The target was a DUF1904 family protein from a Chloroflexota bacterium.

Target sequence: MIFVDYLGSADRLAQVREVVKREVAASLRVPAQQVAVRRVVTEDGGDEIELWIELSTDEQLYRLGRQLAQRISAGLRPEGSGPNVWVMYRVVPLSHAFLNGDPRGRGTASLE

Starting antibody Fv, with its heavy (HC) and light (LC) chains each numbered sequentially: VH: QVQLVQSGAEVKKPGASVKVSCKASGYGATERTIHWVRQAPGQGLEYMGWIRLLEGYTNYAQKFQGRVTMTRDTSISTVYMEVRRLRSDDTAVYYCATEHFGLDVWGQGTLVTVSS VL: DIVMTQSPSSLSASVGDRVTITCRASQNIFDELHWYQHEPGKAPKLLIYAADKLEGGVTSRFSGSGSGTDFTLTISTLQPEDFATYYCLQSYEQLFTFGGGTKVDIK

Computed backbone of the complex, before any changes:
Amino acid sequence: MIFVDYLGSADRLAQVREVVKREVAASLRVPAQQVAVRRVVTEDGGDEIELWIELSTDEQLYRLGRQLAQRISAGLRPEGSGPNVWVMYRVVPLSHAFLNGDPRGRGTASLE
Amino acid sequence: QVQLVQSGAEVKKPGASVKVSCKASGYGATERTIHWVRQAPGQGLEYMGWIRLLEGYTNYAQKFQGRVTMTRDTSISTVYMEVRRLRSDDTAVYYCATEHFGLDVWGQGTLVTVSS
Amino acid sequence: DIVMTQSPSSLSASVGDRVTITCRASQNIFDELHWYQHEPGKAPKLLIYAADKLEGGVTSRFSGSGSGTDFTLTISTLQPEDFATYYCLQSYEQLFTFGGGTKVDIK
Repeated sequence: MIFVDYLGSADRLAQVREVVKREVAASLRVPAQQVAVRRVVTEDGGDEIELWIELSTDEQLYRLGRQLAQRISAGLRPEGSGPNVWVMYRVVPLSHAFLNGDPRGRGTASLE
Repeated sequence: QVQLVQSGAEVKKPGASVKVSCKASGYGATERTIHWVRQAPGQGLEYMGWIRLLEGYTNYAQKFQGRVTMTRDTSISTVYMEVRRLRSDDTAVYYCATEHFGLDVWGQGTLVTVSS
Repeated sequence: DIVMTQSPSSLSASVGDRVTITCRASQNIFDELHWYQHEPGKAPKLLIYAADKLEGGVTSRFSGSGSGTDFTLTISTLQPEDFATYYCLQSYEQLFTFGGGTKVDIK
């Protein structure tokens, strides 16, 4: 599961979820069902679209960060029109993320 | 500094299948996408598809759908590419390659010859 | 699929010439285009990645330019070791596409 936090208006959530799931899944080569887009409500929220996208390595960030941000912006701002889109990344190695107490990167011991 | 080492050359008859291995080693190898590319004699480079070594997800170019299967064995950091129902025009050098910026690291190539 | 149209398909040139090779994508691929040098019997060698970035260990005689749909590889001063076939590759879609290749022959 790849987590994406969306900070912005509720009425854009469906559009944002569709574009972000499509582009993140394509760039990271995972099924779209592995991308979870969740709206985070803040008391001081503005009208901009703010996205925080989980990556698992610095290599992914270096290789994919700019192009993924471009693809998402293009999908959310057709013809360059609409609110500003911020794309930020969090790098969380699979071995540092835990599901029910197990590291997500513990698929096989041979991966070492 | 990923390295890719492929299995040796193969000679097959039409209608058989071939399975080429590609062992990935080095830092970050298991988190890479492994792509397969072939070149038939006198022809250009032809893209076949990719496999994720860690998760096992695959995607095949249209031409190879239904005839190509890619699998992996994570315990030995190895991917396999199998072509079924071989024809003489499947004679080619088959390459595996990793994706970092484009296909930057390549295996040495595996010649597959399909002859009657 | 994204079609990559590469031209010319072949050219003849002399040592010291400036050579340009073009590649056109059937749709916008931003800067997700890469250039390869290939000699028969060897694996392809990455020269330029992301349209204009020189791969480590590659001579600065090679340069790339372009974005969107139109891309160019330039060899500023052709050397004997540069006679090979050159390919562009798009990585914008999940399934990549090579151009048809440009064979650079000695004149």

All structures and binding outcomes here were computed by a structure prediction model, and none was measured experimentally.

Round 1 combined HC E31L with LC D31W. HC E31 only grazed target T57, while LC D31 formed a salt bridge with target R66. Predicted binding was far weaker, and the start remained the reference. The complex could not be modelled reliably. Replacing two acids with hydrophobic residues may have suited this arginine-rich surface poorly.

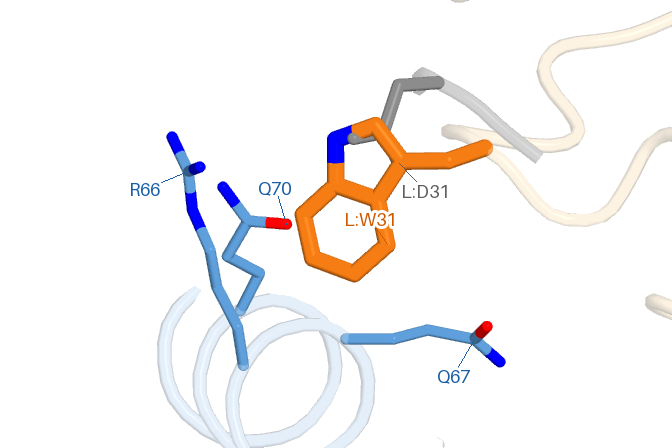
LC D31W with target R66, Q67 and Q70, showing the old side chain in gray, the new one in orange and the target in blue. Throughout, dashed lines are the polar contacts of just the one model drawn; the discussion ignores those that don't recur across predictions.

Round 2 tried HC F101Y and LC F30W/E32M. HC F101 lay against target Y62 and R63, LC F30 brushed target Q70, and LC E32 contacted target Q67 while pairing with R71. The set was computed to be strongly unfavorable and was dropped. No dependable binding mode emerged, so crowding by the enlarged aromatics was only a guess.

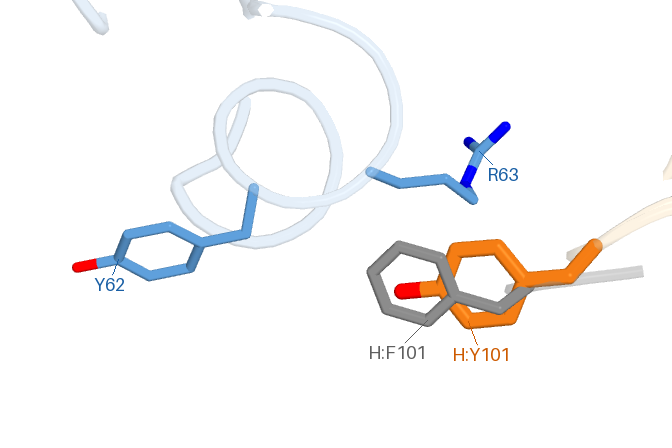
HC F101Y beside target Y62 and R63.

Round 3 introduced HC T30M/E31Y and LC Y92D. The HC residues had little or no contact, whereas LC Y92 rested against target R71 and hydrogen-bonded to it through the backbone. Predicted binding was much weaker, leaving the reference unchanged. The antibody's placement became uncertain. Aspartate could complement arginine's charge, but may have been a poor replacement for a broad aromatic face.

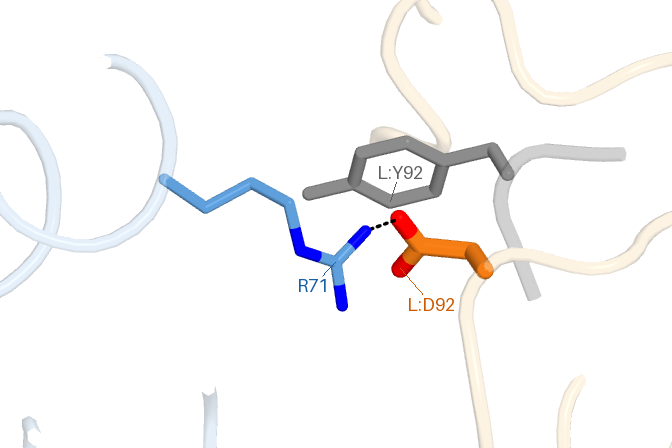
LC Y92D next to target R71.

Round 4 made HC L53P/H100G. L53 had no lasting contact, while H100 packed against target E59 and R63, with a backbone hydrogen bond to R63. The pair was computed to be favorable and became the reference. P53 stayed out of contact, and G100 only skimmed R63. The contacts did not explain the gain, though glycine may have relieved crowding or proline steadied its loop.

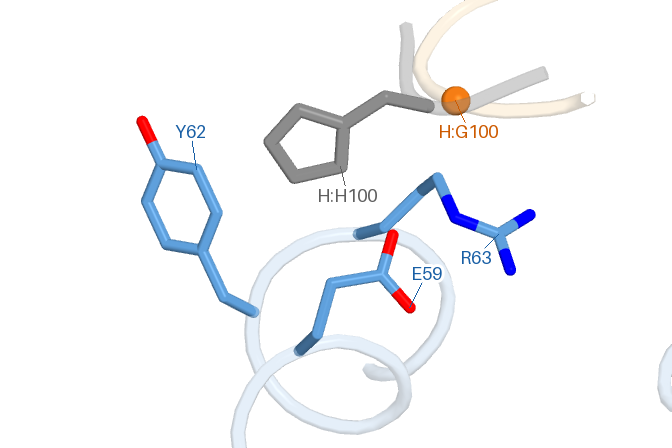
HC H100G with target E59, Y62 and R63.

Round 5 brought together HC E99S and LC D31S/F96W. HC E99 formed salt bridges with target R29 and R63, LC F96 leaned on R29, and LC D31 no longer had a persistent partner. Predicted binding was far weaker, and the set was discarded. No credible complex was obtained. Removing the acid between these arginines was a plausible cause, as was adding bulk beside R29.

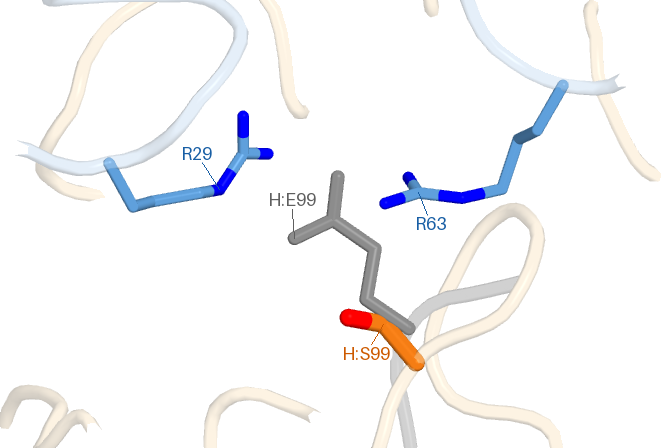
HC E99S near target R29 and R63.

In round 6, HC T33P and LC F96L altered two residues that packed against target R29. Predicted binding was stronger, and both were carried forward. The antibody shifted, with P33 still against R29 and L96 hardly reaching it. HC W50 and R52 gained contact with target V30, and R52 left R29 and hydrogen-bonded to the target L28 backbone. HC E99 lost its bridge to target R63. The new seating probably fitted this target loop better.

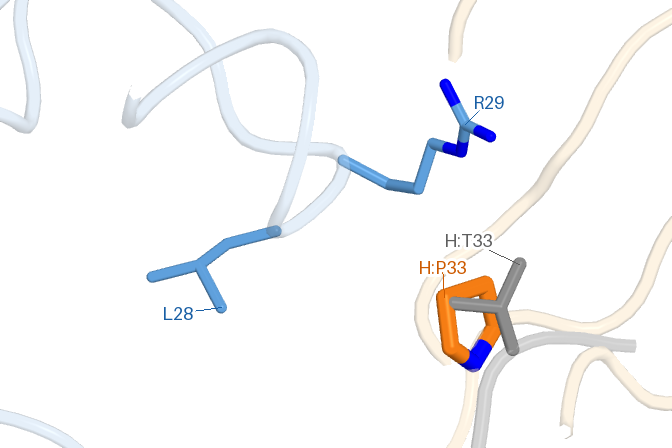
HC T33P alongside target L28 and R29.

Round 7 tested HC R32D/P33T. R32 formed a salt bridge with target E59, and P33 contacted target R29. The pair was computed to be highly unfavorable and was not kept. D32 merely grazed target R63, T33 still met R29, and HC R52 moved from target V30 back to R29. Both the lost bridge and the partial undoing of round 6 could have contributed.

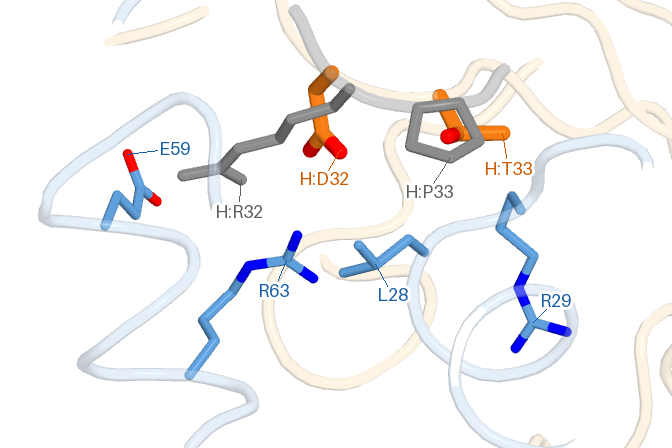
HC R32D/P33T with target L28, R29, E59 and R63.

Round 8 paired HC Y57M with LC S91Y. HC Y57 covered target P31 and Q34 and hydrogen-bonded to Q34, while LC S91 made a backbone hydrogen bond with target R29. Predicted binding was much weaker, so the reference stood. M57 kept the packing without the hydrogen bond. Y91 retained its bond and added packing and a hydrogen bond with target Q67, and LC Q94 gained contact with target A25. These additions perhaps failed to offset the missing ring at HC 57, or came with strain.

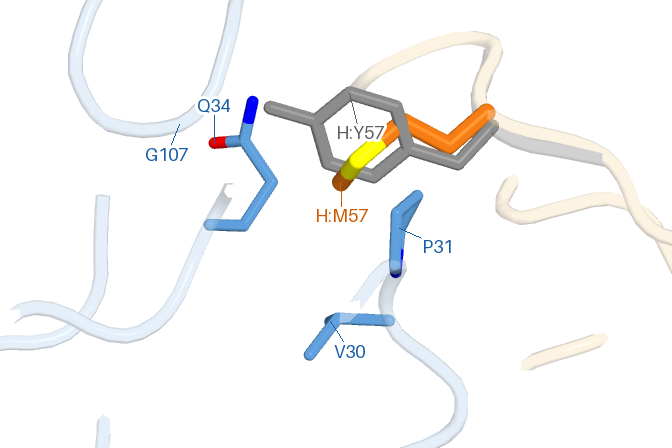
HC Y57M among target V30, P31, Q34 and G107.

Round 9 changed the same tyrosine through HC Y57S, together with LC Q94D. LC Q94 touched target A26 and hydrogen-bonded to the backbone of target A25 and V30. The combination was computed to be unfavorable and was set aside. S57 reached only target P31. D94 kept A26 and made a backbone hydrogen bond with target R29, but lost glutamine's bonds, probably because aspartate is shorter and cannot donate them from its side chain.

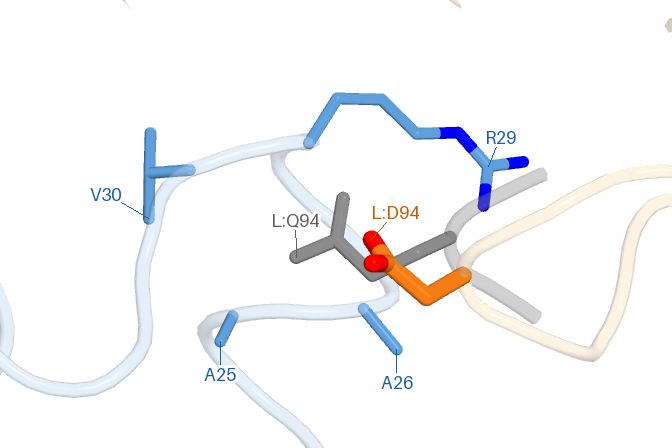
LC Q94D with target A25, A26, R29 and V30.

Round 10 applied HC G100H and LC E32D. HC G100 now had a backbone hydrogen bond with target R63, and LC E32 still engaged target Q67 and R71. Predicted binding was weaker, and neither was retained. H100 kept the backbone bond, packed against R63 and target E59, and hydrogen-bonded to E59. D32 preserved the R71 salt bridge but lost Q67. Histidine's bulk or aspartate's shorter reach may have outweighed the added contacts.

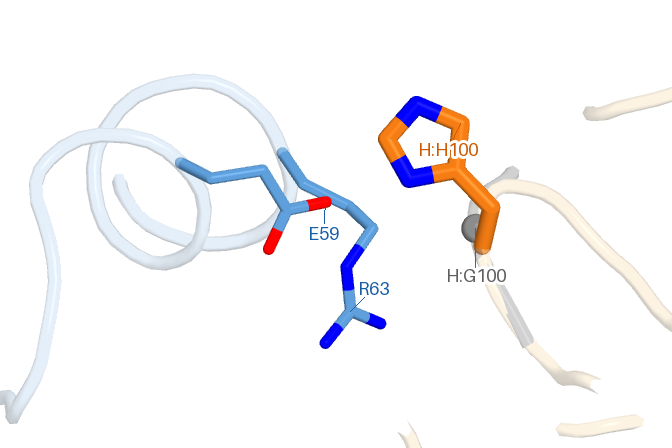
HC G100H beside target E59 and R63.

Round 11 involved HC A29K/Y57F and LC E32L. HC A29 had no regular partner, HC Y57 met target P31 and Q34, and LC E32 met target Q67 and R71. The set was computed to be favorable and became the reference. K29 remained out of contact, F57 kept the packing without the hydrogen bond, and L32 lay against Q67 and R71. LC Y92 gained a hydrogen bond to target E23. Nonpolar packing apparently made up for the lost polar interactions, though no single substitution could be credited.

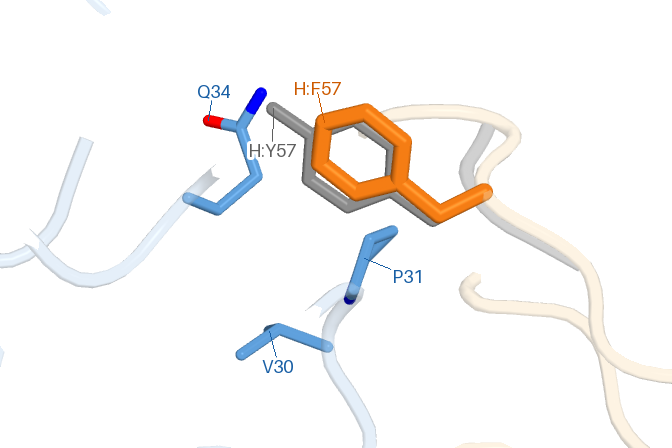
HC Y57F with target V30, P31 and Q34.

Round 12 examined HC T30G/L54K. T30 lightly touched target S110, as L54 did target L94 and R106. Predicted binding was about the same, and the reference was kept. G30 had no stable contact and K54 packed against L94, suggesting that this edge contributed little.

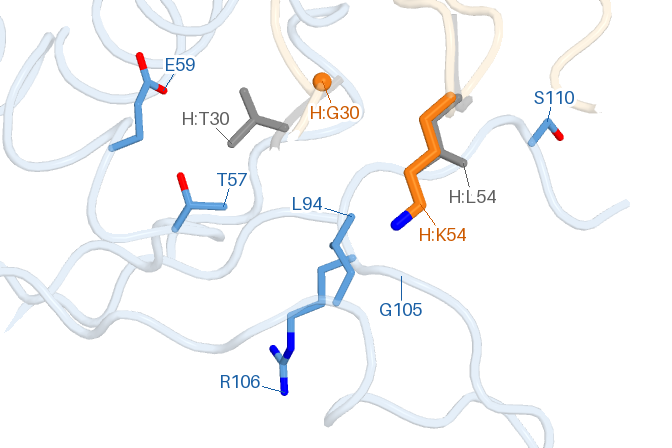
HC T30G/L54K near target T57, E59, L94, G105, R106 and S110.

Round 13 comprised HC F57A/G100L and LC S91T. HC F57 covered target P31 and Q34, while HC G100 and LC S91 made backbone hydrogen bonds with target R63 and R29, respectively. The trio was computed to be unfavorable and was dropped. A57 lost Q34, L100 traded its bond for packing on target E59 and R63, and T91 kept its bond. HC R52 replaced HC E99 in packing against R29, and HC R32 no longer sat close to the like-charged R63. The lost ring and the bulk at HC 100 were the likeliest costs.

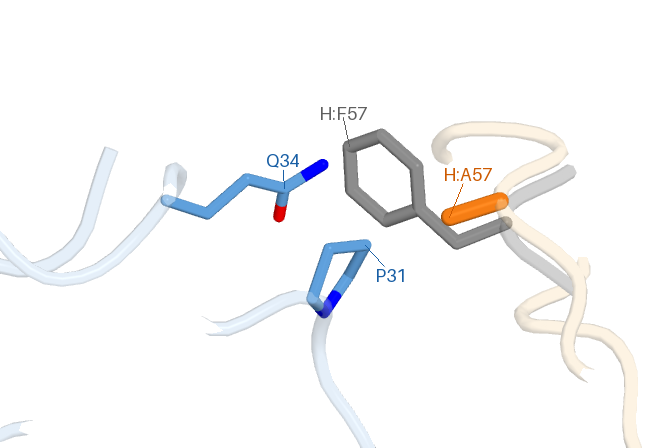
HC F57A opposite target P31 and Q34.

Round 14 joined HC G28K, at a position without steady contact, to LC S91L, where serine made the backbone hydrogen bond with target R29. The pair was computed to be roughly neutral and was not adopted. K28 found no partner, and L91 kept the bond, which apparently did not require serine. HC E99 regained its bridge to target R63 and LC Q94 added a backbone hydrogen bond with R29, without evident benefit.

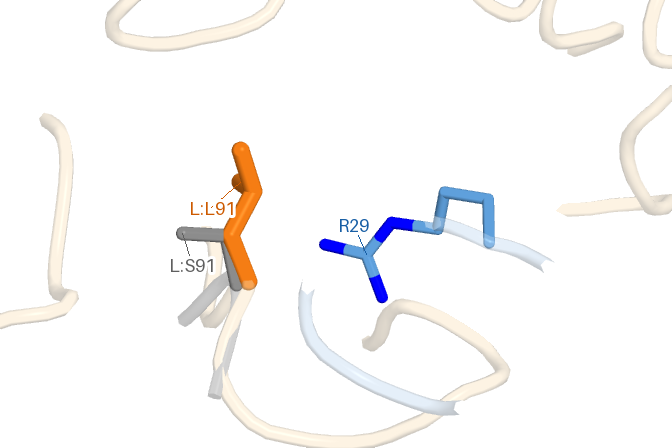
LC S91L next to target R29.

Round 15 made HC G26M/L54F/G100S. G26 brushed target E112, L54 brushed target L94 and R106, and G100 held its backbone hydrogen bond with target R63. Predicted binding was essentially unchanged, and the reference stayed. M26 had no lasting contact, F54 grazed target G105, and HC E99 stopped packing against target R29. S100 preserved the bond, suggesting that a small side chain was tolerated there.

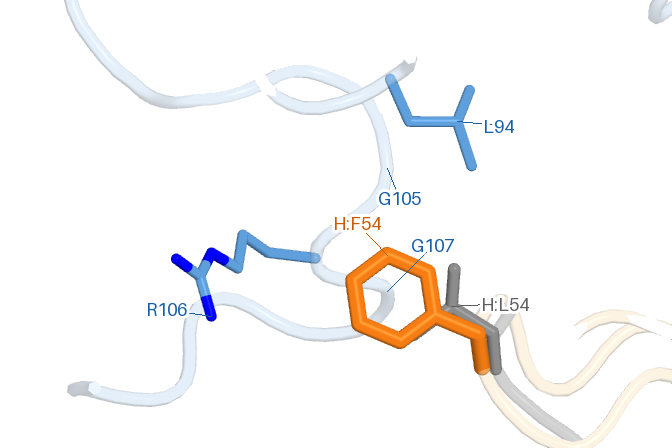
HC L54F with target L94, G105, R106 and G107.

The best design was the round 11 reference, carrying HC A29K/T33P/L53P/Y57F/H100G and LC E32L/F96L. Its interface was modelled with confidence, and its predicted binding was far stronger than the start's.

Final sequence: VH: QVQLVQSGAEVKKPGASVKVSCKASGYGKTERPIHWVRQAPGQGLEYMGWIRPLEGFTNYAQKFQGRVTMTRDTSISTVYMEVRRLRSDDTAVYYCATEGFGLDVWGQGTLVTVSS VL: DIVMTQSPSSLSASVGDRVTITCRASQNIFDLLHWYQHEPGKAPKLLIYAADKLEGGVTSRFSGSGSGTDFTLTISTLQPEDFATYYCLQSYEQLLTFGGGTKVDIK

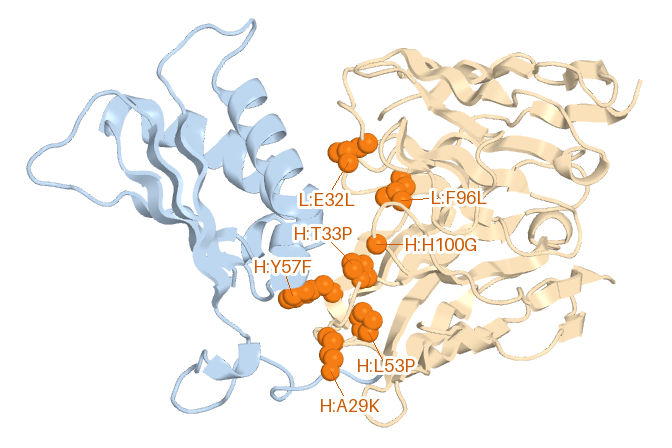
The final complex, with the target in pale blue, the antibody in pale orange and side chains that differ from the start as orange spheres.

Because substitutions always came in groups, the preference at each position remained an inference. The predictions favored enclosing target R29 with an acid at HC 99, packing from HC P33 and W50, and backbone hydrogen bonds from LC 91 and 93. Along the neighboring stretch, they favored HC R52 against target L28 and V30, an aromatic ring at HC 57 over target P31 and Q34, and glutamine at LC 94 to reach the backbone of target A25 and V30.

On the target's helical surface, the favored arrangement put a positive charge at HC 32 opposite E59, glycine or serine at HC 100 beside R63, and HC F101 against Y62 and R63. Target R71 was well served by nonpolar and aromatic surfaces from LC F30, L32 and Y92, with no salt bridge needed. The predictions argued against combinations that removed the charges at HC 32 or 99, stripped the rings from HC 57 or LC 92, or put bulk at HC 100, even when new contacts appeared.